# Minibinder design against a blue copper protein

The target was a blue (type 1) copper domain-containing protein from Alphaproteobacteria.

Target sequence: MLQRYYIKDRISEELQVEMLEMSYSPEILYSEVGDKIIWPKSKGHNVEFIAGPTGFSPPKRSKMNKQFDVVLDIPGVYYYWCTPHKGTGMIGLIVVGKDISNKNEISNAKAVGKSKKKLAGLIEKLND

Starting binder sequence: DDEDEDVEDIIDILLYFSRYVMREIKEVEKKIKKGGGNNPGLKKERDELRDVFHELVEQLQDLYKENPGLFDPERIKILEELIKFLEW

Predicted structure:
Amino acid sequence: MLQRYYIKDRISEELQVEMLEMSYSPEILYSEVGDKIIWPKSKGHNVEFIAGPTGFSPPKRSKMNKQFDVVLDIPGVYYYWCTPHKGTGMIGLIVVGKDISNKNEISNAKAVGKSKKKLAGLIEKLND
Amino acid sequence: DDEDEDVEDIIDILLYFSRYVMREIKEVEKKIKKGGGNNPGLKKERDELRDVFHELVEQLQDLYKENPGLFDPERIKILEELIKFLEW
């Protein structure tokens, strides 16, 4: 018998981001290509992707008060917010595949109110 | 339709939250007055709340311009209350 069994590739994970009163937790999520990212439902909140790496097509913003799930297949930095709370700084980043090569493009993405300073602060943390 | 209902949810969340922030500003201002104005932490909190409030009202004004038919008389009444406070 010449067949050898093969070592299975990395198994994708399910990761959660909580939608708290005025924030996501974690505010920066580190994931790998193929991971499923879940925002459990939370009253008064949603998920709206604003920017991502080249080739990313943002999904339709999620419905208010509902769970949202996504798989992000392109390595890079992704930026999203809660639609009604974006001005309070309720934003988040996802880093897929440890790839921060597009961070400067994300730092220039649309930001409003308190999310301007918040986004700059989160991008600075990616250098660590 | 489903998209209009989602936008109405956003409007109602913004109206509710804007009124909440307005009340918080008033409470912080009372505390500043009571303490004789010598609390830089409360002044910073007030200024941050004011910035949040301005952004929320701006979002509501944009939504009204884009979706006037989704603002019934009660929603308009609340928006007018918020705009009046903003001018302070």

All structures and outcomes below were predicted computationally, and none was verified by experiment.

## Step 1: R50H

R50H, in the binder's second helix, left the predicted stability of the complex about the same. Neither arginine nor histidine made lasting contact with the target, which probably explained the indifference. The starting design remained the parent sequence.

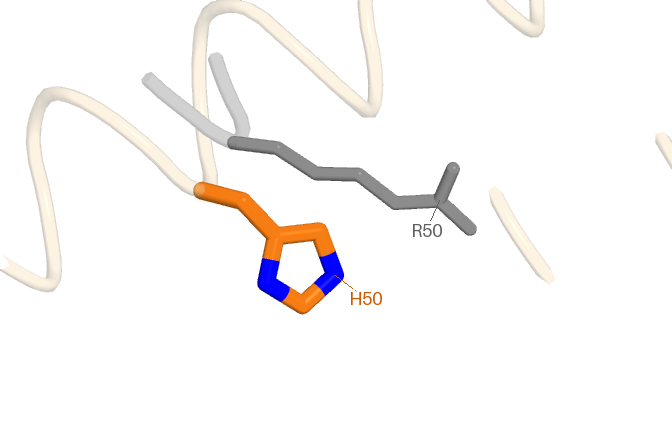
R50H, with the old side chain in gray and the new in orange; target residues, blue in other close-ups, were too distant to draw. Each close-up shows one of several predicted models, with close polar atoms joined by dashes; the text counts only contacts that most of the models share.

## Step 2: E3K and D6N

Together, E3K and D6N in the first helix were predicted to destabilize the complex. Binder E3 had formed salt bridges with target K60 and R61, while D6 had paired with R61, rested against K63 and hydrogen-bonded to the M64 backbone. The variant could not be placed reliably and was dropped. Losing two acids and adding a lysine beside this basic loop was the likely cause, though neither change was isolated.

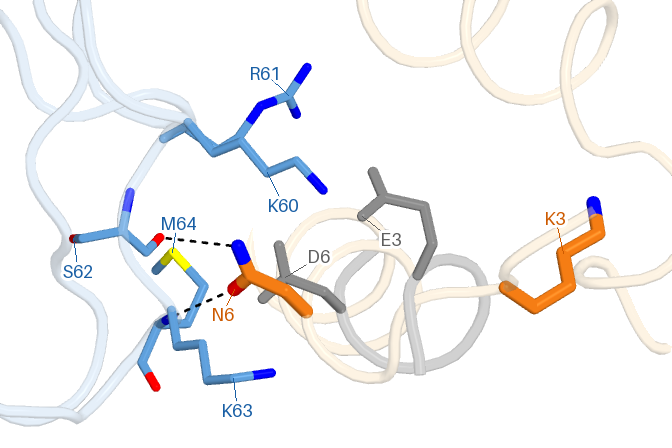
E3K and D6N with target K60, R61, S62, K63 and M64.

## Step 3: E3D

E3D made little difference to predicted stability and was not kept. The shorter acid retained the salt bridge to target K60 and exchanged R61 for K63, suggesting that the loop offered enough positive partners to suit either length.

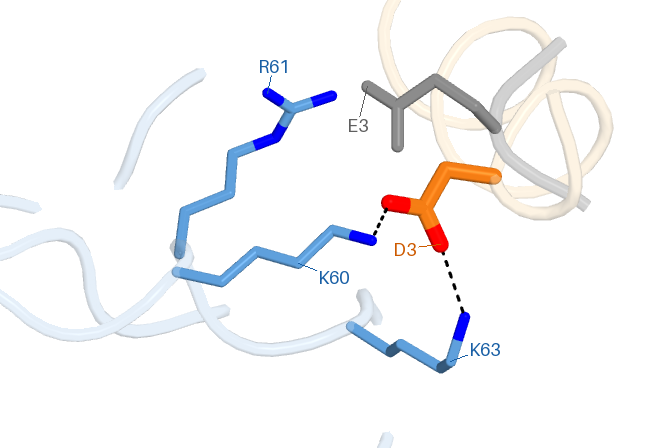
E3D beside target K60, R61 and K63.

## Step 4: Q59F

A large destabilization was predicted for Q59F, in the second helix. Glutamine had hydrogen-bonded to the backbone of target P84 and to K86, against which it also lay. With phenylalanine, no dependable binding arrangement emerged. The ring may have fitted poorly or removed bonds that this particular parent sequence needed, and the change was discarded.

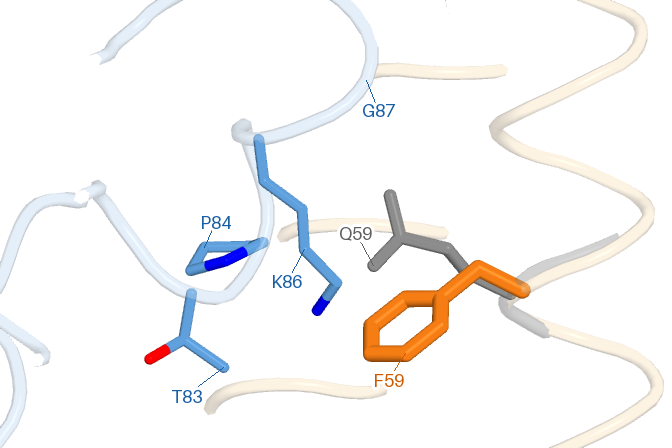
Q59F laid onto the earlier design's pose, with target T83, P84, K86 and G87.

## Step 5: F17V

F17V, in the first helix, was predicted to stabilize the complex and entered the parent sequence. Phenylalanine had packed against target M22, H85 and T88, whereas valine only grazed the last two. Among other shifts, binder I10 gained contact with target P84, binder I13 traded target M64 for H85, and binder Q59 lost its bond to the P84 backbone. Removing the bulky ring may have let the helix settle more comfortably.

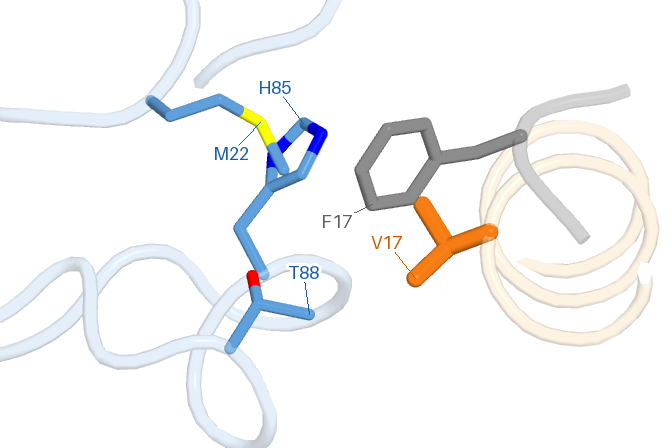
F17V with target M22, H85 and T88.

## Step 6: I10L and V17E

The pair I10L and V17E was predicted to stabilize the complex greatly, and both changes were carried forward. Leucine lay against target M64, T83 and P84, as isoleucine had. Glutamate reached target H85, which valine had only brushed, and both packed against it and hydrogen-bonded to it. Elsewhere, binder I13 returned from target H85 to M64, and binder E55 gained contact with target K86. A polar partner for the histidine and a better-shaped hydrophobic side chain could each have helped, but their shares could not be separated.

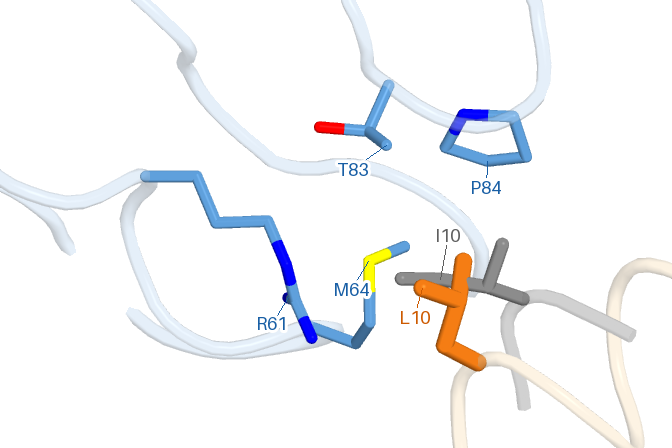
I10L among target R61, M64, T83 and P84.

## Step 7: L10V

With L10V, the complex was predicted to be strongly destabilized, so leucine stayed. It had spanned target M64, T83 and P84, while the valine variant had no well-defined position on the target. Valine is one carbon smaller than leucine or isoleucine and was probably too short to fill this largely nonpolar patch.

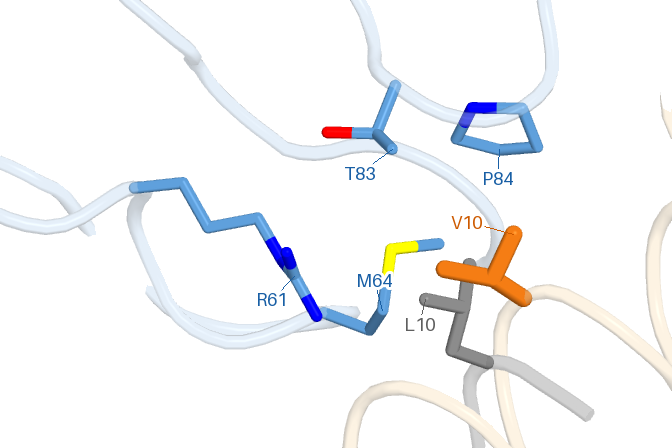
L10V with target R61, M64, T83 and P84.

## Step 8: L56A

L56A, in the second helix, was predicted to destabilize the complex and was set aside. Leucine had made only glancing contact with target P84, alanine made none that persisted, and binder I13 lost contact with target M64. The leucine may have mattered more as a support for neighboring interface residues than as a direct contact.

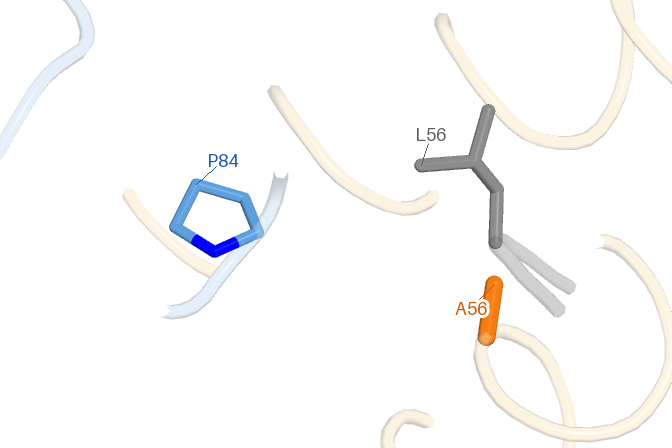
L56A near target P84.

## Step 9: D6Q

The prediction for D6Q was a severe destabilization, and the parent sequence kept aspartate. That residue had provided a salt bridge to target R61, packing against K63 and a hydrogen bond to the M64 backbone. With glutamine, the binder's placement became uncertain. A longer, neutral side chain presumably could not reproduce this set of interactions.

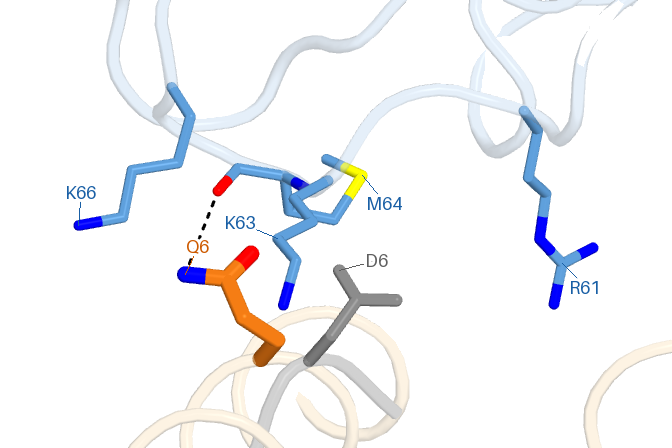
D6Q with target R61, K63, M64 and K66.

## Step 10: D9W and E55I

Combining D9W in the first helix with E55I in the second was predicted to destabilize the complex sharply, and neither was retained. Tryptophan lay against target M64, where aspartate had only skimmed M64 and N65. Isoleucine kept glutamate's contact with target V112 but touched G87 instead of K86. Binder Q59 gained packing against K86 and lost its hydrogen bond to the target's T83 backbone. Replacing two acids with hydrophobic groups may have suited this lysine-rich surface poorly, though either change could have dominated.

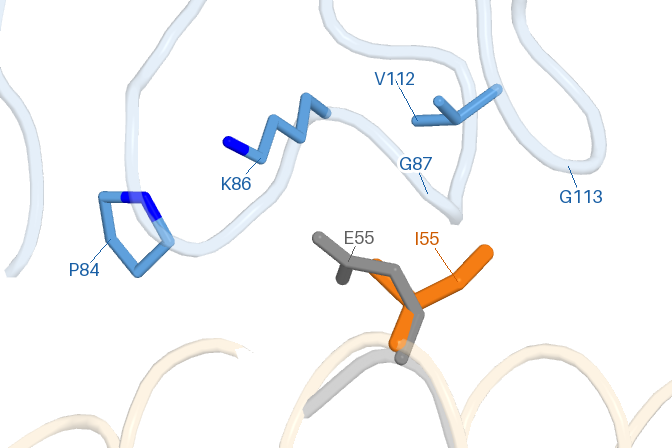
E55I with target P84, K86, G87, V112 and G113.

## Step 11: D9H

D9H was predicted to destabilize the complex greatly and was rejected. Histidine packed against target M64, whereas aspartate had hardly reached M64 or N65, so the contacts did not explain the result. Loss of negative charge or added bulk, both shared with D9W, might have been responsible.

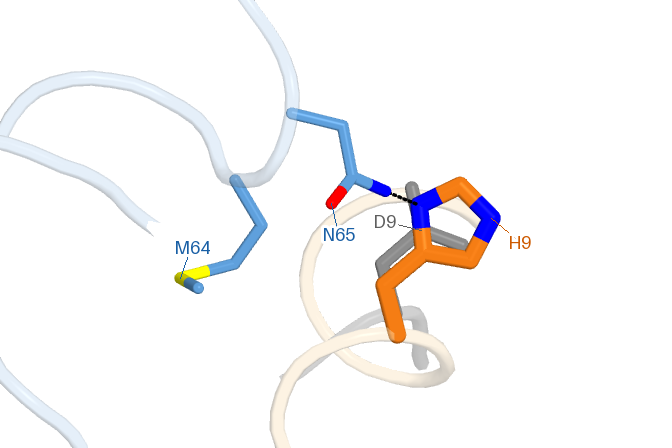
D9H beside target M64 and N65.

## Step 12: Q59Y

Predicted stability was essentially unchanged by Q59Y, and glutamine stayed. Tyrosine replaced the hydrogen bond to the target's T83 backbone with packing against that residue. Binder V52 gained contact with target V112 and binder E55 formed a salt bridge with target K110, while binder I13 left target M64. These exchanges may have balanced out. The contrast with Q59F could have reflected the different parent sequence as well as tyrosine's hydroxyl group.

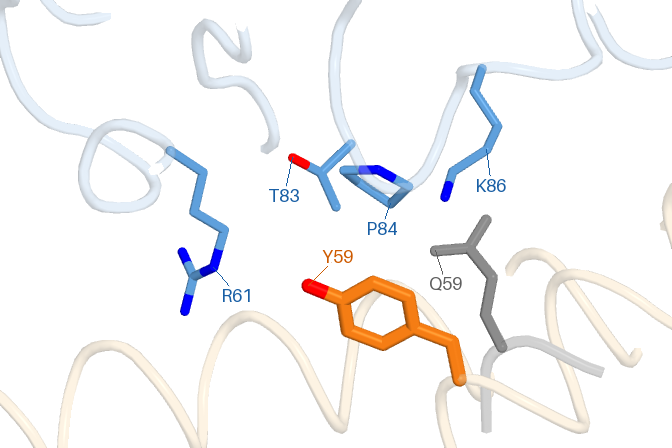
Q59Y with target R61, T83, P84 and K86.

## Step 13: Q59L

Q59L was predicted neither to stabilize nor to destabilize the complex appreciably, and was not adopted. Leucine gave up the backbone hydrogen bond and only lightly touched target T83. Binder L10 lost contact with T83, and binder E55 swapped packing against target K86 for a salt bridge with K110. As with tyrosine, glutamine's hydrogen bond appeared dispensable in this parent sequence.

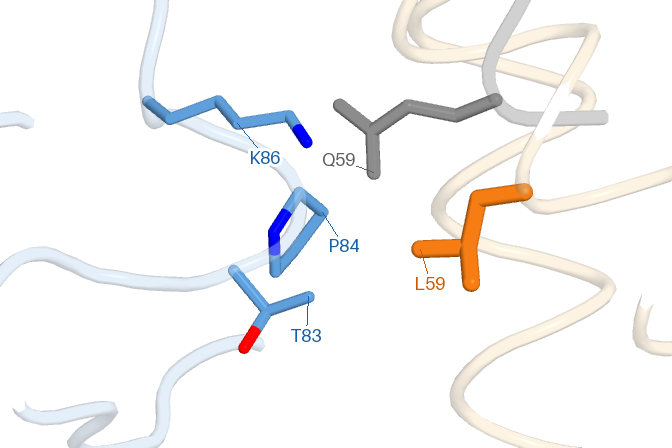
Q59L near target T83, P84 and K86.

## Step 14: E55M

E55M brought a large predicted destabilization and was dropped. Glutamate had rested against target K86 and V112, but methionine lay against G87 and G113, and binder Q59 lost its bond to the target's T83 backbone. The variant containing E55I had likewise lost that bond and position 55's contact with K86. An acid near the target's lysines therefore seemed to help seat the second helix.

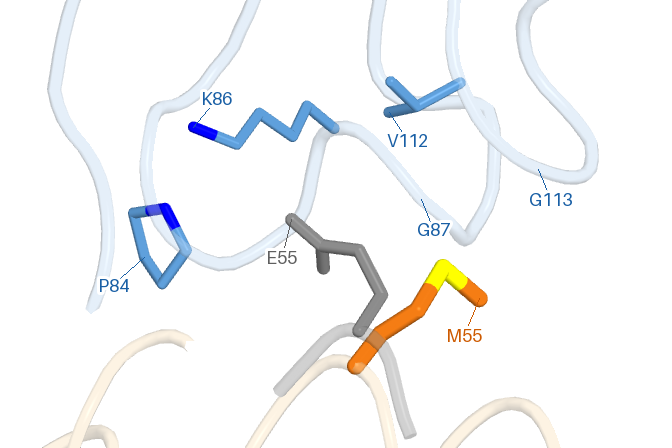
E55M with target P84, K86, G87, V112 and G113.

## Step 15: L10K

L10K was predicted to destabilize the complex, leaving the parent sequence as it was. Leucine's packing against target M64, T83 and P84 disappeared, lysine found no consistent partner, and the binder sat differently. A positive charge was probably unwelcome on a nonpolar patch bordered by target R61.

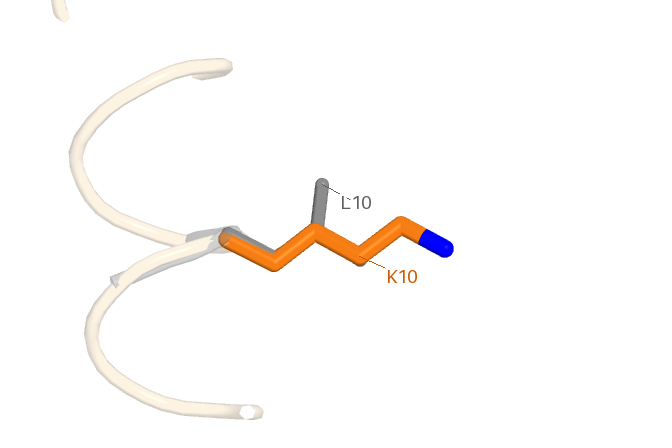
L10K with the old binder laid onto the new pose and no target residue near enough to draw.

## Step 16: L10Q and L56I

Made together, L10Q and L56I were predicted to destabilize the complex severely, and both were discarded. The binder took a different pose, with glutamine hydrogen-bonding to target R61 instead of covering M64, T83 and P84. Isoleucine at position 56 lacked leucine's faint contact with P84. The result fitted a need for hydrophobic packing at position 10, although L56I might also have contributed.

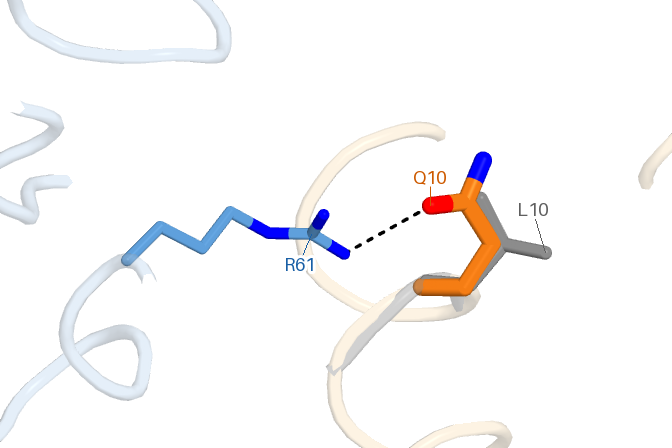
L10Q and target R61, with the old binder laid onto the new pose.

## Step 17: V7T and I13T

The first-helix changes V7T and I13T had little effect on predicted stability and were not carried forward. Position 7 lost a marginal contact with target R61. Threonine at position 13 kept isoleucine's contacts with target M64 and P84 but not G44, and binder D9 gained packing against M64. Threonine's methyl group may have preserved enough nonpolar surface.

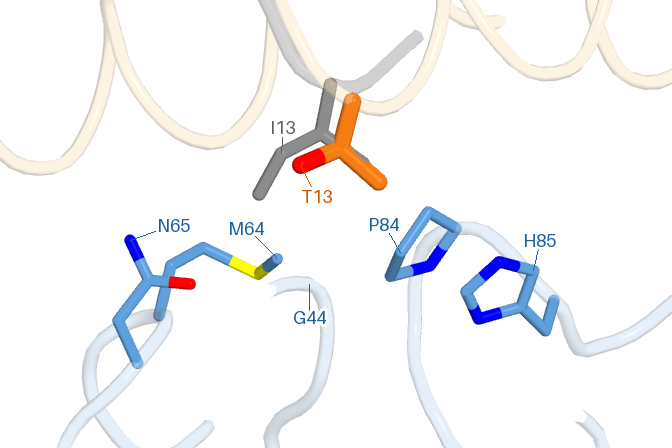
I13T with target G44, M64, N65, P84 and H85.

## Step 18: D6E

Lengthening the acid with D6E was predicted to destabilize the complex, so aspartate remained. Glutamate made the same interactions with target R61, K63 and the M64 backbone. However, binder L10 and I13 lost their packing against target T83 and M64, respectively, and binder Q59 lost its bond to the T83 backbone. The extra methylene may have preserved the local contacts by nudging the rest of the binder out of place.

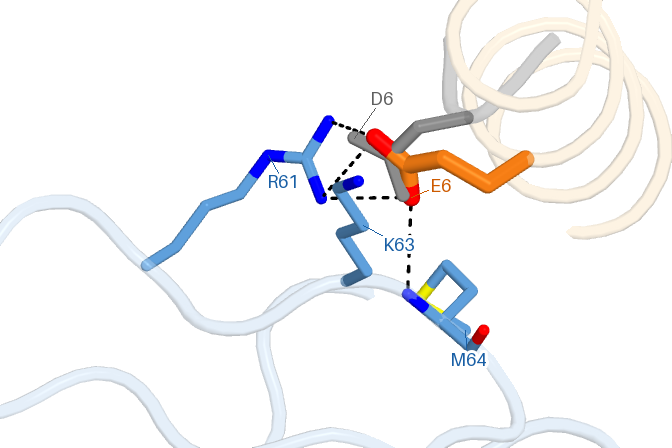
D6E beside target R61, K63 and M64.

## Step 19: D51E

D51E, in the second helix, was predicted to stabilize the complex and joined the parent sequence. Aspartate had made no lasting contact, whereas glutamate formed a salt bridge with target K116 and a hydrogen bond to the G113 backbone. Binder E48 also gained contact with G113, and binder D9 packed against target M64 as binder I13 left it. Here the extra methylene apparently brought the charge within reach of new partners.

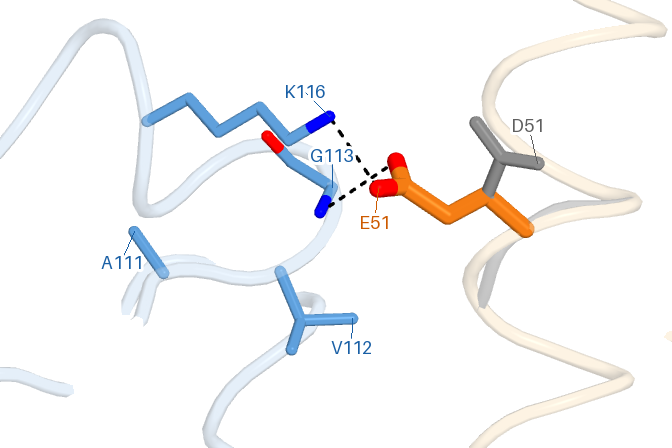
D51E with target A111, V112, G113 and K116, the old binder laid onto the new pose.

## The resulting design

The best design carried I10L, F17E (by way of valine) and D51E. It was predicted to form a far more stable complex than the starting design, and its interface was modelled with confidence.

Final binder sequence: DDEDEDVEDLIDILLYESRYVMREIKEVEKKIKKGGGNNPGLKKERDELREVFHELVEQLQDLYKENPGLFDPERIKILEELIKFLEW

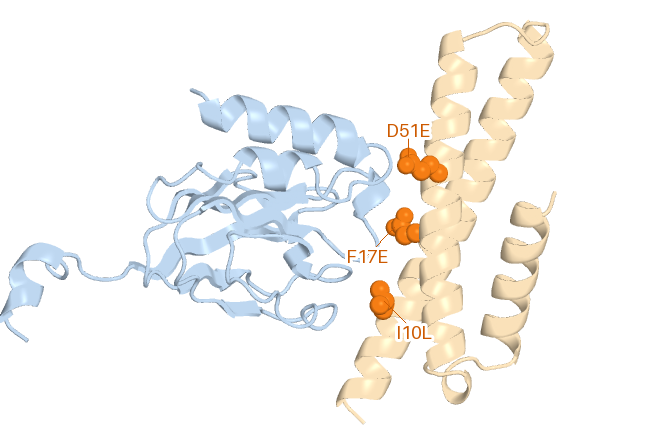
The whole final complex, with the target in pale blue, the binder in pale orange and the side chains changed by I10L, F17E and D51E as orange spheres.

## What the predictions favored

The predictions favored a compact hydrophobic center flanked by acids of suitable length. Binder L10 covered target R61, M64, T83 and P84, with binder I13 and L14 also lying against P84. Position 10 favored a leucine-sized hydrophobic side chain, while position 13 tolerated threonine alongside V7T. At position 17, valine was preferred to phenylalanine, and the best design used glutamate, introduced with L10, to hydrogen-bond to target H85.

On one flank, the target loop from K60 to N65 favored acids on the binder: either length at position 3, specifically aspartate at position 6, and aspartate over histidine at position 9. On the other, glutamate was favored at binder position 51, reaching target G113 and K116, and at position 55, which ended in a salt bridge with target K86. Binder position 59 accepted tyrosine or leucine without gain once L10 and E17 were present, although phenylalanine had been strongly disfavored in the starting design.

The predictions argued against neutralizing or lengthening binder D6, putting a smaller or polar residue at position 10, trimming L56 to alanine, and replacing D9 or E55 with bulky uncharged side chains, even where these made new contacts.